User: The target is a PilT protein domain protein from Eubacteriales: MRNKPRVVIDTNIFVKSWFDGDEVCNEILSLVDNNKIKLLFSQETIGELFYIVKKFSVKNMSSKRPRLRLLFLLSEVFYEADSVNTIDTECPKLNDKYDEMFLKCALEGNADYLITDDFKSGLHSVEGFRVKIVSSEDFMKIYKKIKCPVKDL
The starting nanobody, numbered sequentially, is: DVQLVESGGGLVHPGGSLRLSCAASGRTSSIKSMGWFRQAPGKDREFVAAISWRIDSSYYADSVQGRFTISRDNDKNSVYLQMNSLKPEDTAVYYCAARLRLLLNLFRDNYDYWGRGTQVTVSS

Predicted structure:
Amino acid sequence: MRNKPRVVIDTNIFVKSWFDGDEVCNEILSLVDNNKIKLLFSQETIGELFYIVKKFSVKNMSSKRPRLRLLFLLSEVFYEADSVNTIDTECPKLNDKYDEMFLKCALEGNADYLITDDFKSGLHSVEGFRVKIVSSEDFMKIYKKIKCPVKDL
Amino acid sequence: DVQLVESGGGLVHPGGSLRLSCAASGRTSSIKSMGWFRQAPGKDREFVAAISWRIDSSYYADSVQGRFTISRDNDKNSVYLQMNSLKPEDTAVYYCAARLRLLLNLFRDNYDYWGRGTQVTVSS
Repeated sequence: MRNKPRVVIDTNIFVKSWFDGDEVCNEILSLVDNNKIKLLFSQETIGELFYIVKKFSVKNMSSKRPRLRLLFLLSEVFYEADSVNTIDTECPKLNDKYDEMFLKCALEGNADYLITDDFKSGLHSVEGFRVKIVSSEDFMKIYKKIKCPVKDL
Repeated sequence: DVQLVESGGGLVHPGGSLRLSCAASGRTSSIKSMGWFRQAPGKDREFVAAISWRIDSSYYADSVQGRFTISRDNDKNSVYLQMNSLKPEDTAVYYCAARLRLLLNLFRDNYDYWGRGTQVTVSS
């Protein structure tokens, strides 16, 4: 297992942290900020995140300067993350195109985990790839086990 | 931990200039961006300017755009605020702040570490 897990994070995890105060999602984002896990983005998943940030800022902010502040901060996040080009990436056909963009990023980027709470396909892995598709709670259980293992018996 | 020490405040006439400095020490390699805030008596603390520690990018509050310039010297772990064309309404205590947690705090006005502040007074 890699010393620093490579992760793709479903946009809804960011939303739950930012707007719902979800404690597990907050912990995951804190791991990214503290450089304990490596965040991956593709051209599609970065576009989704920018859309959500822009939509929320337009709805909740009356001037363009606070929106520029949010974009300034988001560009700092992407400076730290790894970019993945998925234009030619193949993945198992899923009924939900939303799920496909995250899976493509995970496959092309050699992710260890795809963290999502509503992955509709039900897949947990893909043959020939490292990635495990896990909930936010299961990811944190796995991460804590790695970092704080039970003493040998 | 990060420690921030401001300097360069003082008394100046309207139309004058001041340059504030903020020296960072401690866990400075973890700093993602730095900013300046100000608080006038009886008012809430307000944002003034911010600068990226890694990208050549900065942004300003509307009230200071074109008059103030934020800059950095990474070798000295320092950030500066050049304040020109000062007005009486710029009178405030100016605080330096450091942001270490970008993603978690994207929609929050939370900086992780703050200086003690330096007084700027603009009066005749």

Advisor: All structures and binding outcomes here are computed predictions, not measurements.

User: What do K32R and R108I do? The binder's Lys32 in CDR1 grazes target Asp33, Glu76 and Glu80, while Arg108 in CDR3 brushes Ser17 and Asn26.

Advisor: Predicted affinity increases, and this becomes the working design. Arg32 forms a salt bridge with target Glu80 and hydrogen-bonds to the Asp33 backbone, while Ile108 only skims Arg69. Arginine's reach may suit this acidic patch, though neither mutation is tested alone.

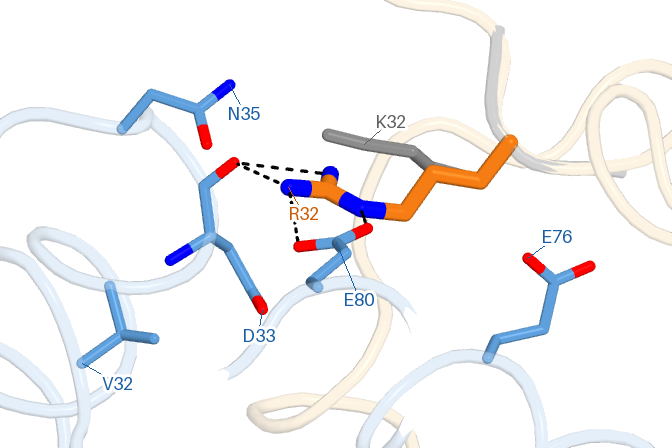
K32R near target Asp33 and Glu80, with the old side chain gray, the new one orange and target residues blue. Here and below, any dashes link polar atoms that lie close in one sampled model; the text follows the consensus of the predictions, so the two can differ.

User: And F107H in CDR3? Phe107 packs against target Trp18, Phe19, Val53 and Leu70.

Advisor: Predicted affinity is far lower, with no reliable pose. Histidine is probably too polar for this hydrophobic patch.

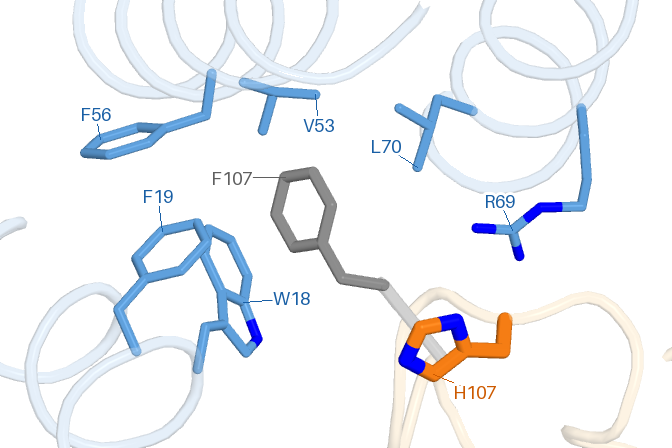
F107H with target Trp18, Phe19, Val53 and Leu70.

User: What about S33N with L103Y? Ser33 in CDR1 touches target Phe72. Leu103 in CDR3 contacts Phe14, Leu29, Val32 and Val77, and its backbone hydrogen-bonds to Trp18 and Asp33.

Advisor: The pair is predicted to weaken binding greatly. No dependable pose emerges, so contacts cannot explain why.

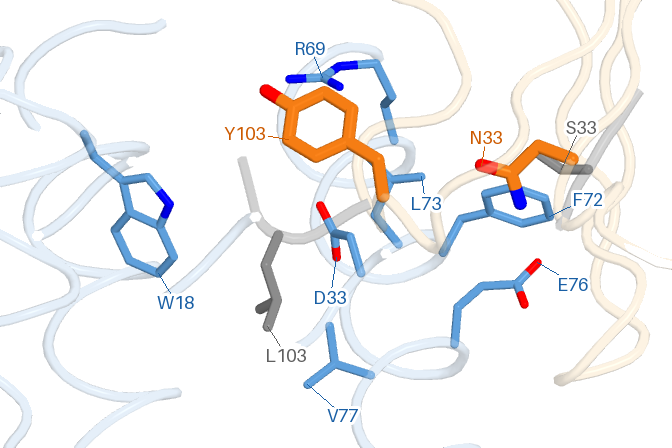
L103Y and S33N with target Trp18, Asp33, Phe72 and Glu76.

User: Suppose L103Y comes with F107L, changing the residues against target Phe14 and Phe19?

Advisor: This is a much poorer predicted binder, and its placement is uncertain. Reshaping both hydrophobic contacts may disturb this loop's fit.

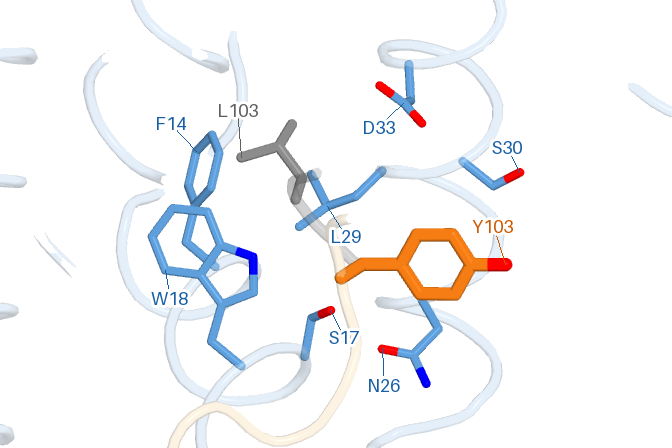
L103Y with target Phe14, Trp18, Leu29 and Asp33.

User: And L103Y with I51Q? Ile51 in CDR2 hardly reaches target Phe72.

Advisor: Predicted affinity drops sharply, without a trustworthy pose. Position 51 usually faces a nanobody's core, where glutamine could be unsettling, but its effect is not isolated.

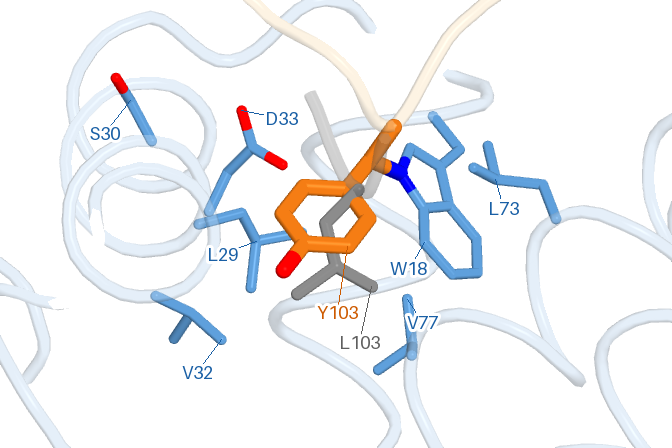
L103Y with target Trp18, Leu29, Val32 and Val77.

User: How about L103Y with Y59V? Tyr59 in CDR2 rests on target Arg69 and Phe72.

Advisor: The modelled interface deteriorates badly, leaving no clear pose to show which mutation matters.

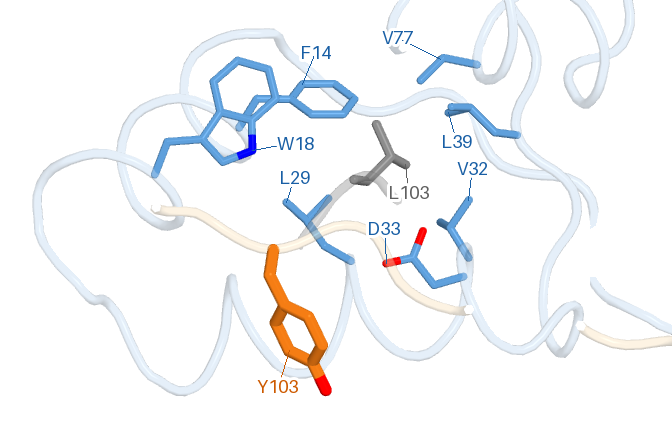
L103Y with target Phe14, Val32, Leu39 and Val77.

User: What of L106F and D109Q in CDR3? Leu106 packs against target Trp18 and Leu73, with a backbone hydrogen bond to Arg69, which Asp109 also touches.

Advisor: Predicted affinity is much lower, and the pose is unresolved. The larger ring may crowd the site, and glutamine removes a negative charge beside target Arg69.

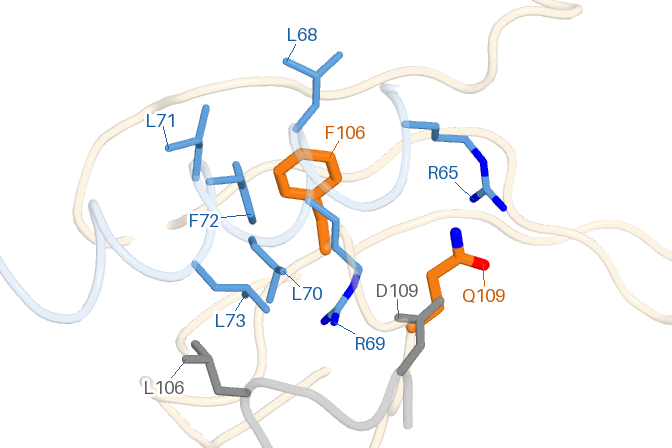
L106F and D109Q with target Arg69, Leu70 and Leu73.

User: And S52N with L103H? Ser52 in CDR2 touches target Phe72 and hydrogen-bonds to Glu76, while Leu103 sits among Phe14, Leu29, Val32 and Val77.

Advisor: This variant is predicted to weaken binding severely and has no credible pose. Histidine may suit those nonpolar neighbors poorly, though Asn52 could also contribute. The working design still carries only K32R and R108I.

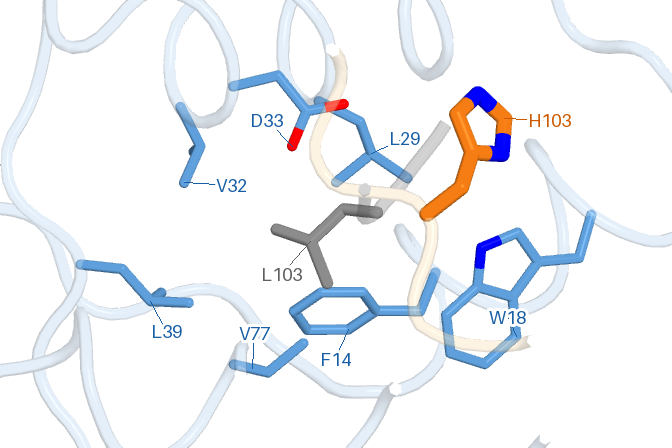
L103H with target Phe14, Leu29, Val32 and Val77.

User: What if S33N, Y59V and F107L come together? Ser33 and Tyr59 both touch target Phe72, and Phe107 lies in the patch around Trp18 and Phe19.

Advisor: The modelled interface improves, and all three enter the working design. Asn33 adds a hydrogen bond to target Glu76. Val59 keeps Arg69 and Phe72 and gains Leu68, while Leu107 retains Trp18, Phe19 and Leu70.

The binder's Phe47 now meets target Arg69, and its Arg99 no longer sits close to that like charge, although Leu106 loses its hydrogen bond there. Added bonding and less repulsion plausibly help, but no single mutation can take the credit.

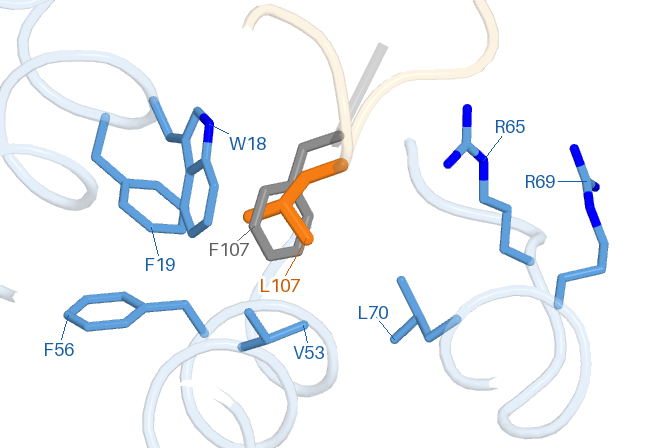
F107L with target Trp18, Phe19, Val53 and Leu70.

User: What about L103N with L106M? Leu103 still contacts target Phe14, Leu29, Val32 and Val77, and Leu106 touches Trp18 and Leu73.

Advisor: Predicted affinity decreases steeply, and the pose shifts. Met106 adds packing against target Phe19 and Leu74 and a backbone hydrogen bond with Trp18. However, Asn103 makes no lasting contact, and Arg32 loses its hydrogen bond to target Asp33. Small, polar asparagine probably cannot anchor the loop.

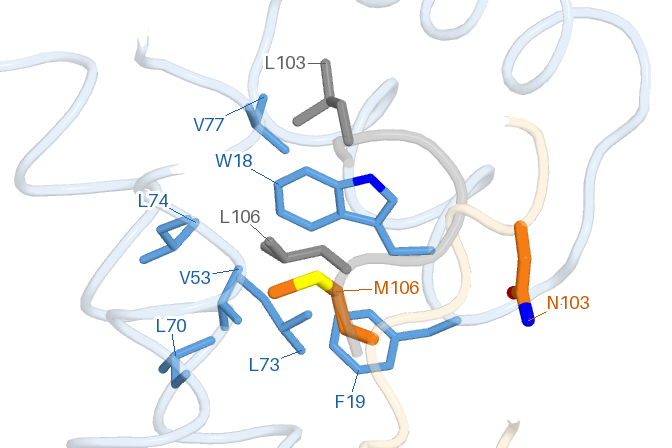
L106M and L103N with target Trp18, Phe19, Leu73 and Val77.

User: And N33D, I51L and N105S? The binder's Asn33 hydrogen-bonds to target Glu76, Ile51 grazes Phe72, and Asn105 in CDR3 has no stable contact.

Advisor: That gives a far poorer predicted binder with no settled pose. Aspartate would put a negative charge beside target Glu76, a likely cost, though the other mutations may contribute.

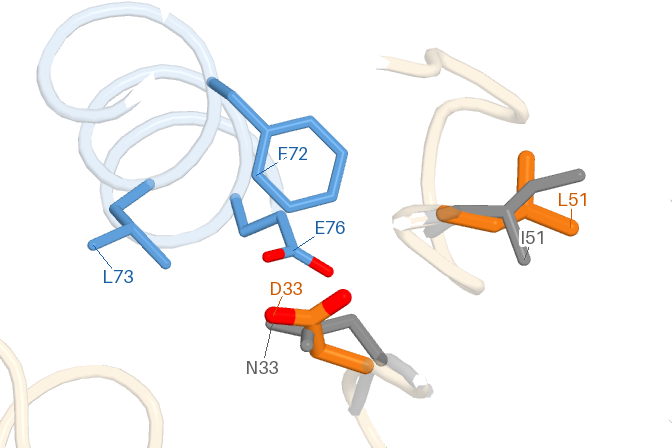
N33D and I51L with target Phe72, Leu73 and Glu76.

User: What does L103Y do alone on the present working design? Leu103 has the same hydrophobic neighbors, plus backbone bonds to target Trp18 and Asp33.

Advisor: Predicted affinity is higher, so Tyr103 joins the working design. It keeps both backbone bonds, packs against target Val32, Asp33, Leu39 and Val77, and hydrogen-bonds to Glu80. It gives up Phe14 and Leu29, but the binder's Leu104 picks up Leu29, and Arg32 gains a salt bridge with target Asp33.

Tyrosine seems to combine hydrophobic packing with a hydroxyl that reaches an acid. Its earlier pairings all fared poorly, so the benefit may depend on having Asn33, Val59 and Leu107 together. The contacts do not explain that dependence.

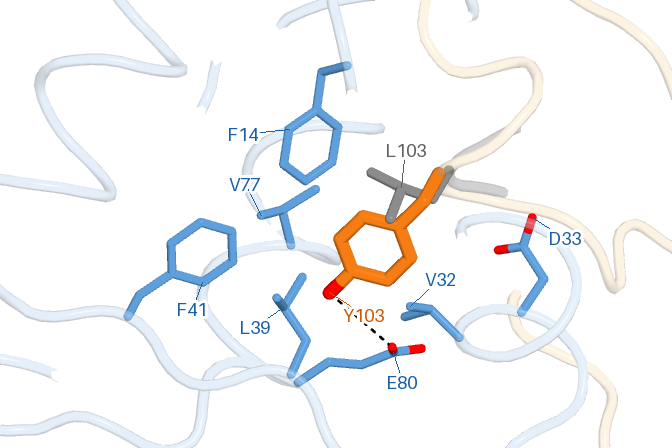
L103Y with target Val32, Leu39, Val77 and Glu80.

User: How about R32G, L102D and L107Y? Arg32 pairs with target Asp33 and Glu80. Leu102 in CDR3 packs against Leu73, Glu76 and Val77, and Leu107 against Trp18, Phe19, Val53 and Phe56.

Advisor: Predicted affinity is far lower, and no convincing pose appears. Each could hurt: glycine removes salt bridges, aspartate brings like charge near target Glu76, and tyrosine adds a hydroxyl to a nonpolar patch.

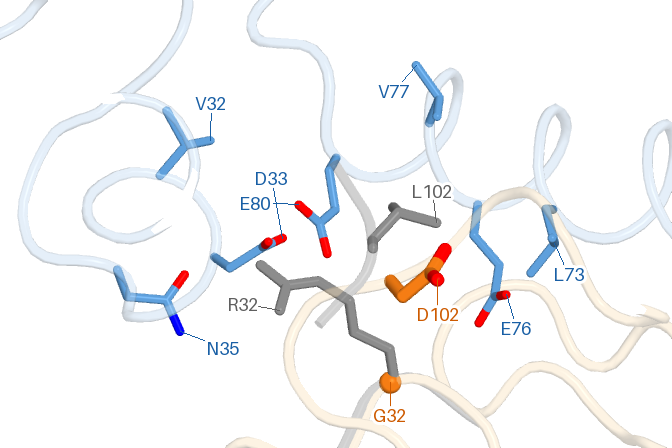
L102D and R32G with target Asp33, Glu76, Val77 and Glu80.

User: And N33R with R101H? The binder's Asn33 contacts target Phe72 and Glu76, while Arg101 in CDR3 leans on target Asp33.

Advisor: The modelled interface deteriorates greatly, and the pose is uncertain. Arginine may be too bulky at position 33 despite its complementary charge, and histidine largely removes a positive charge near target Asp33.

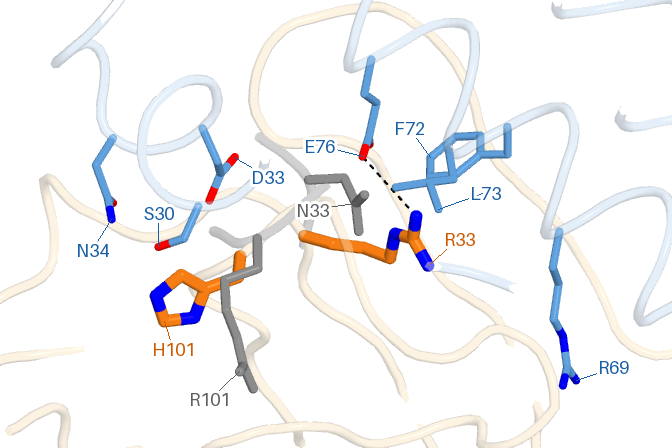
N33R and R101H with target Asp33, Phe72 and Glu76.

User: What about S57G with L104F? Ser57 in CDR2 touches target Phe72. Leu104 in CDR3 contacts Asn26 and Leu29, with a backbone hydrogen bond to Asp33.

Advisor: These are predicted to weaken binding markedly, leaving no reliable pose. Glycine might loosen CDR2, or phenylalanine might crowd the neighboring backbone bonds.

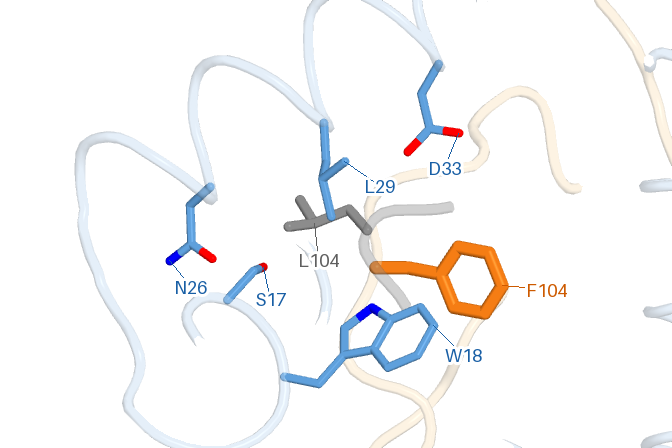
L104F with target Asn26, Leu29 and Asp33.

User: Which design comes out best overall?

Advisor: The one carrying K32R, S33N, Y59V, L103Y, F107L and R108I has far higher predicted affinity than the start, with a confidently modelled interface: DVQLVESGGGLVHPGGSLRLSCAASGRTSSIRNMGWFRQAPGKDREFVAAISWRIDSSVYADSVQGRFTISRDNDKNSVYLQMNSLKPEDTAVYYCAARLRLYLNLLIDNYDYWGRGTQVTVSS

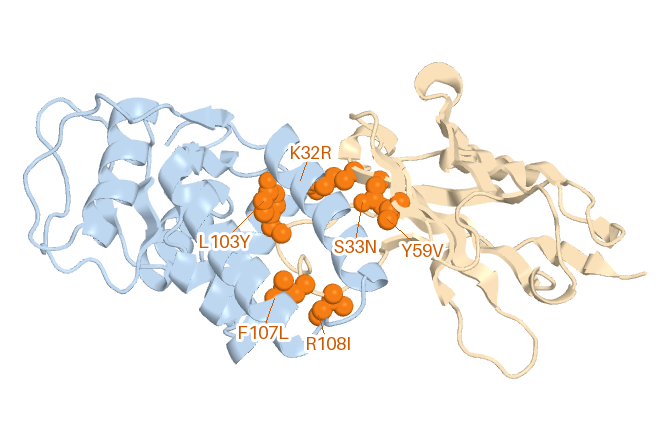
The final complex, with the target pale blue, the binder pale orange and side chains that differ from the start as orange spheres.

User: What does this target want from a binder?

Advisor: The predictions favor a hydrophobic CDR3, with leucines at 102, 104, 106 and 107 covering the surface around target Trp18, Phe19, Leu29, Leu73 and Val77. The backbone of binder residues 102 to 104 hydrogen-bonds to target Asp33. Position 103 suits leucine or, in the final setting, a tyrosine reaching Glu80.

Around that core, they favor the binder's Arg32 and Arg54 against target Glu80, Asn33 against Glu76, and Asp62 and Asp109 against Arg65 and Arg69. Compact residues at binder positions 50, 52, 57 and 59 pack against target Phe72.

They disfavor histidine at 107. Less certainly, since these mutations came in combinations, avoid histidine or asparagine at 103, acids at 33 or 102, and extra bulk at 33, 104 or 106. A mutation that fares poorly in one combination can still be favored in another.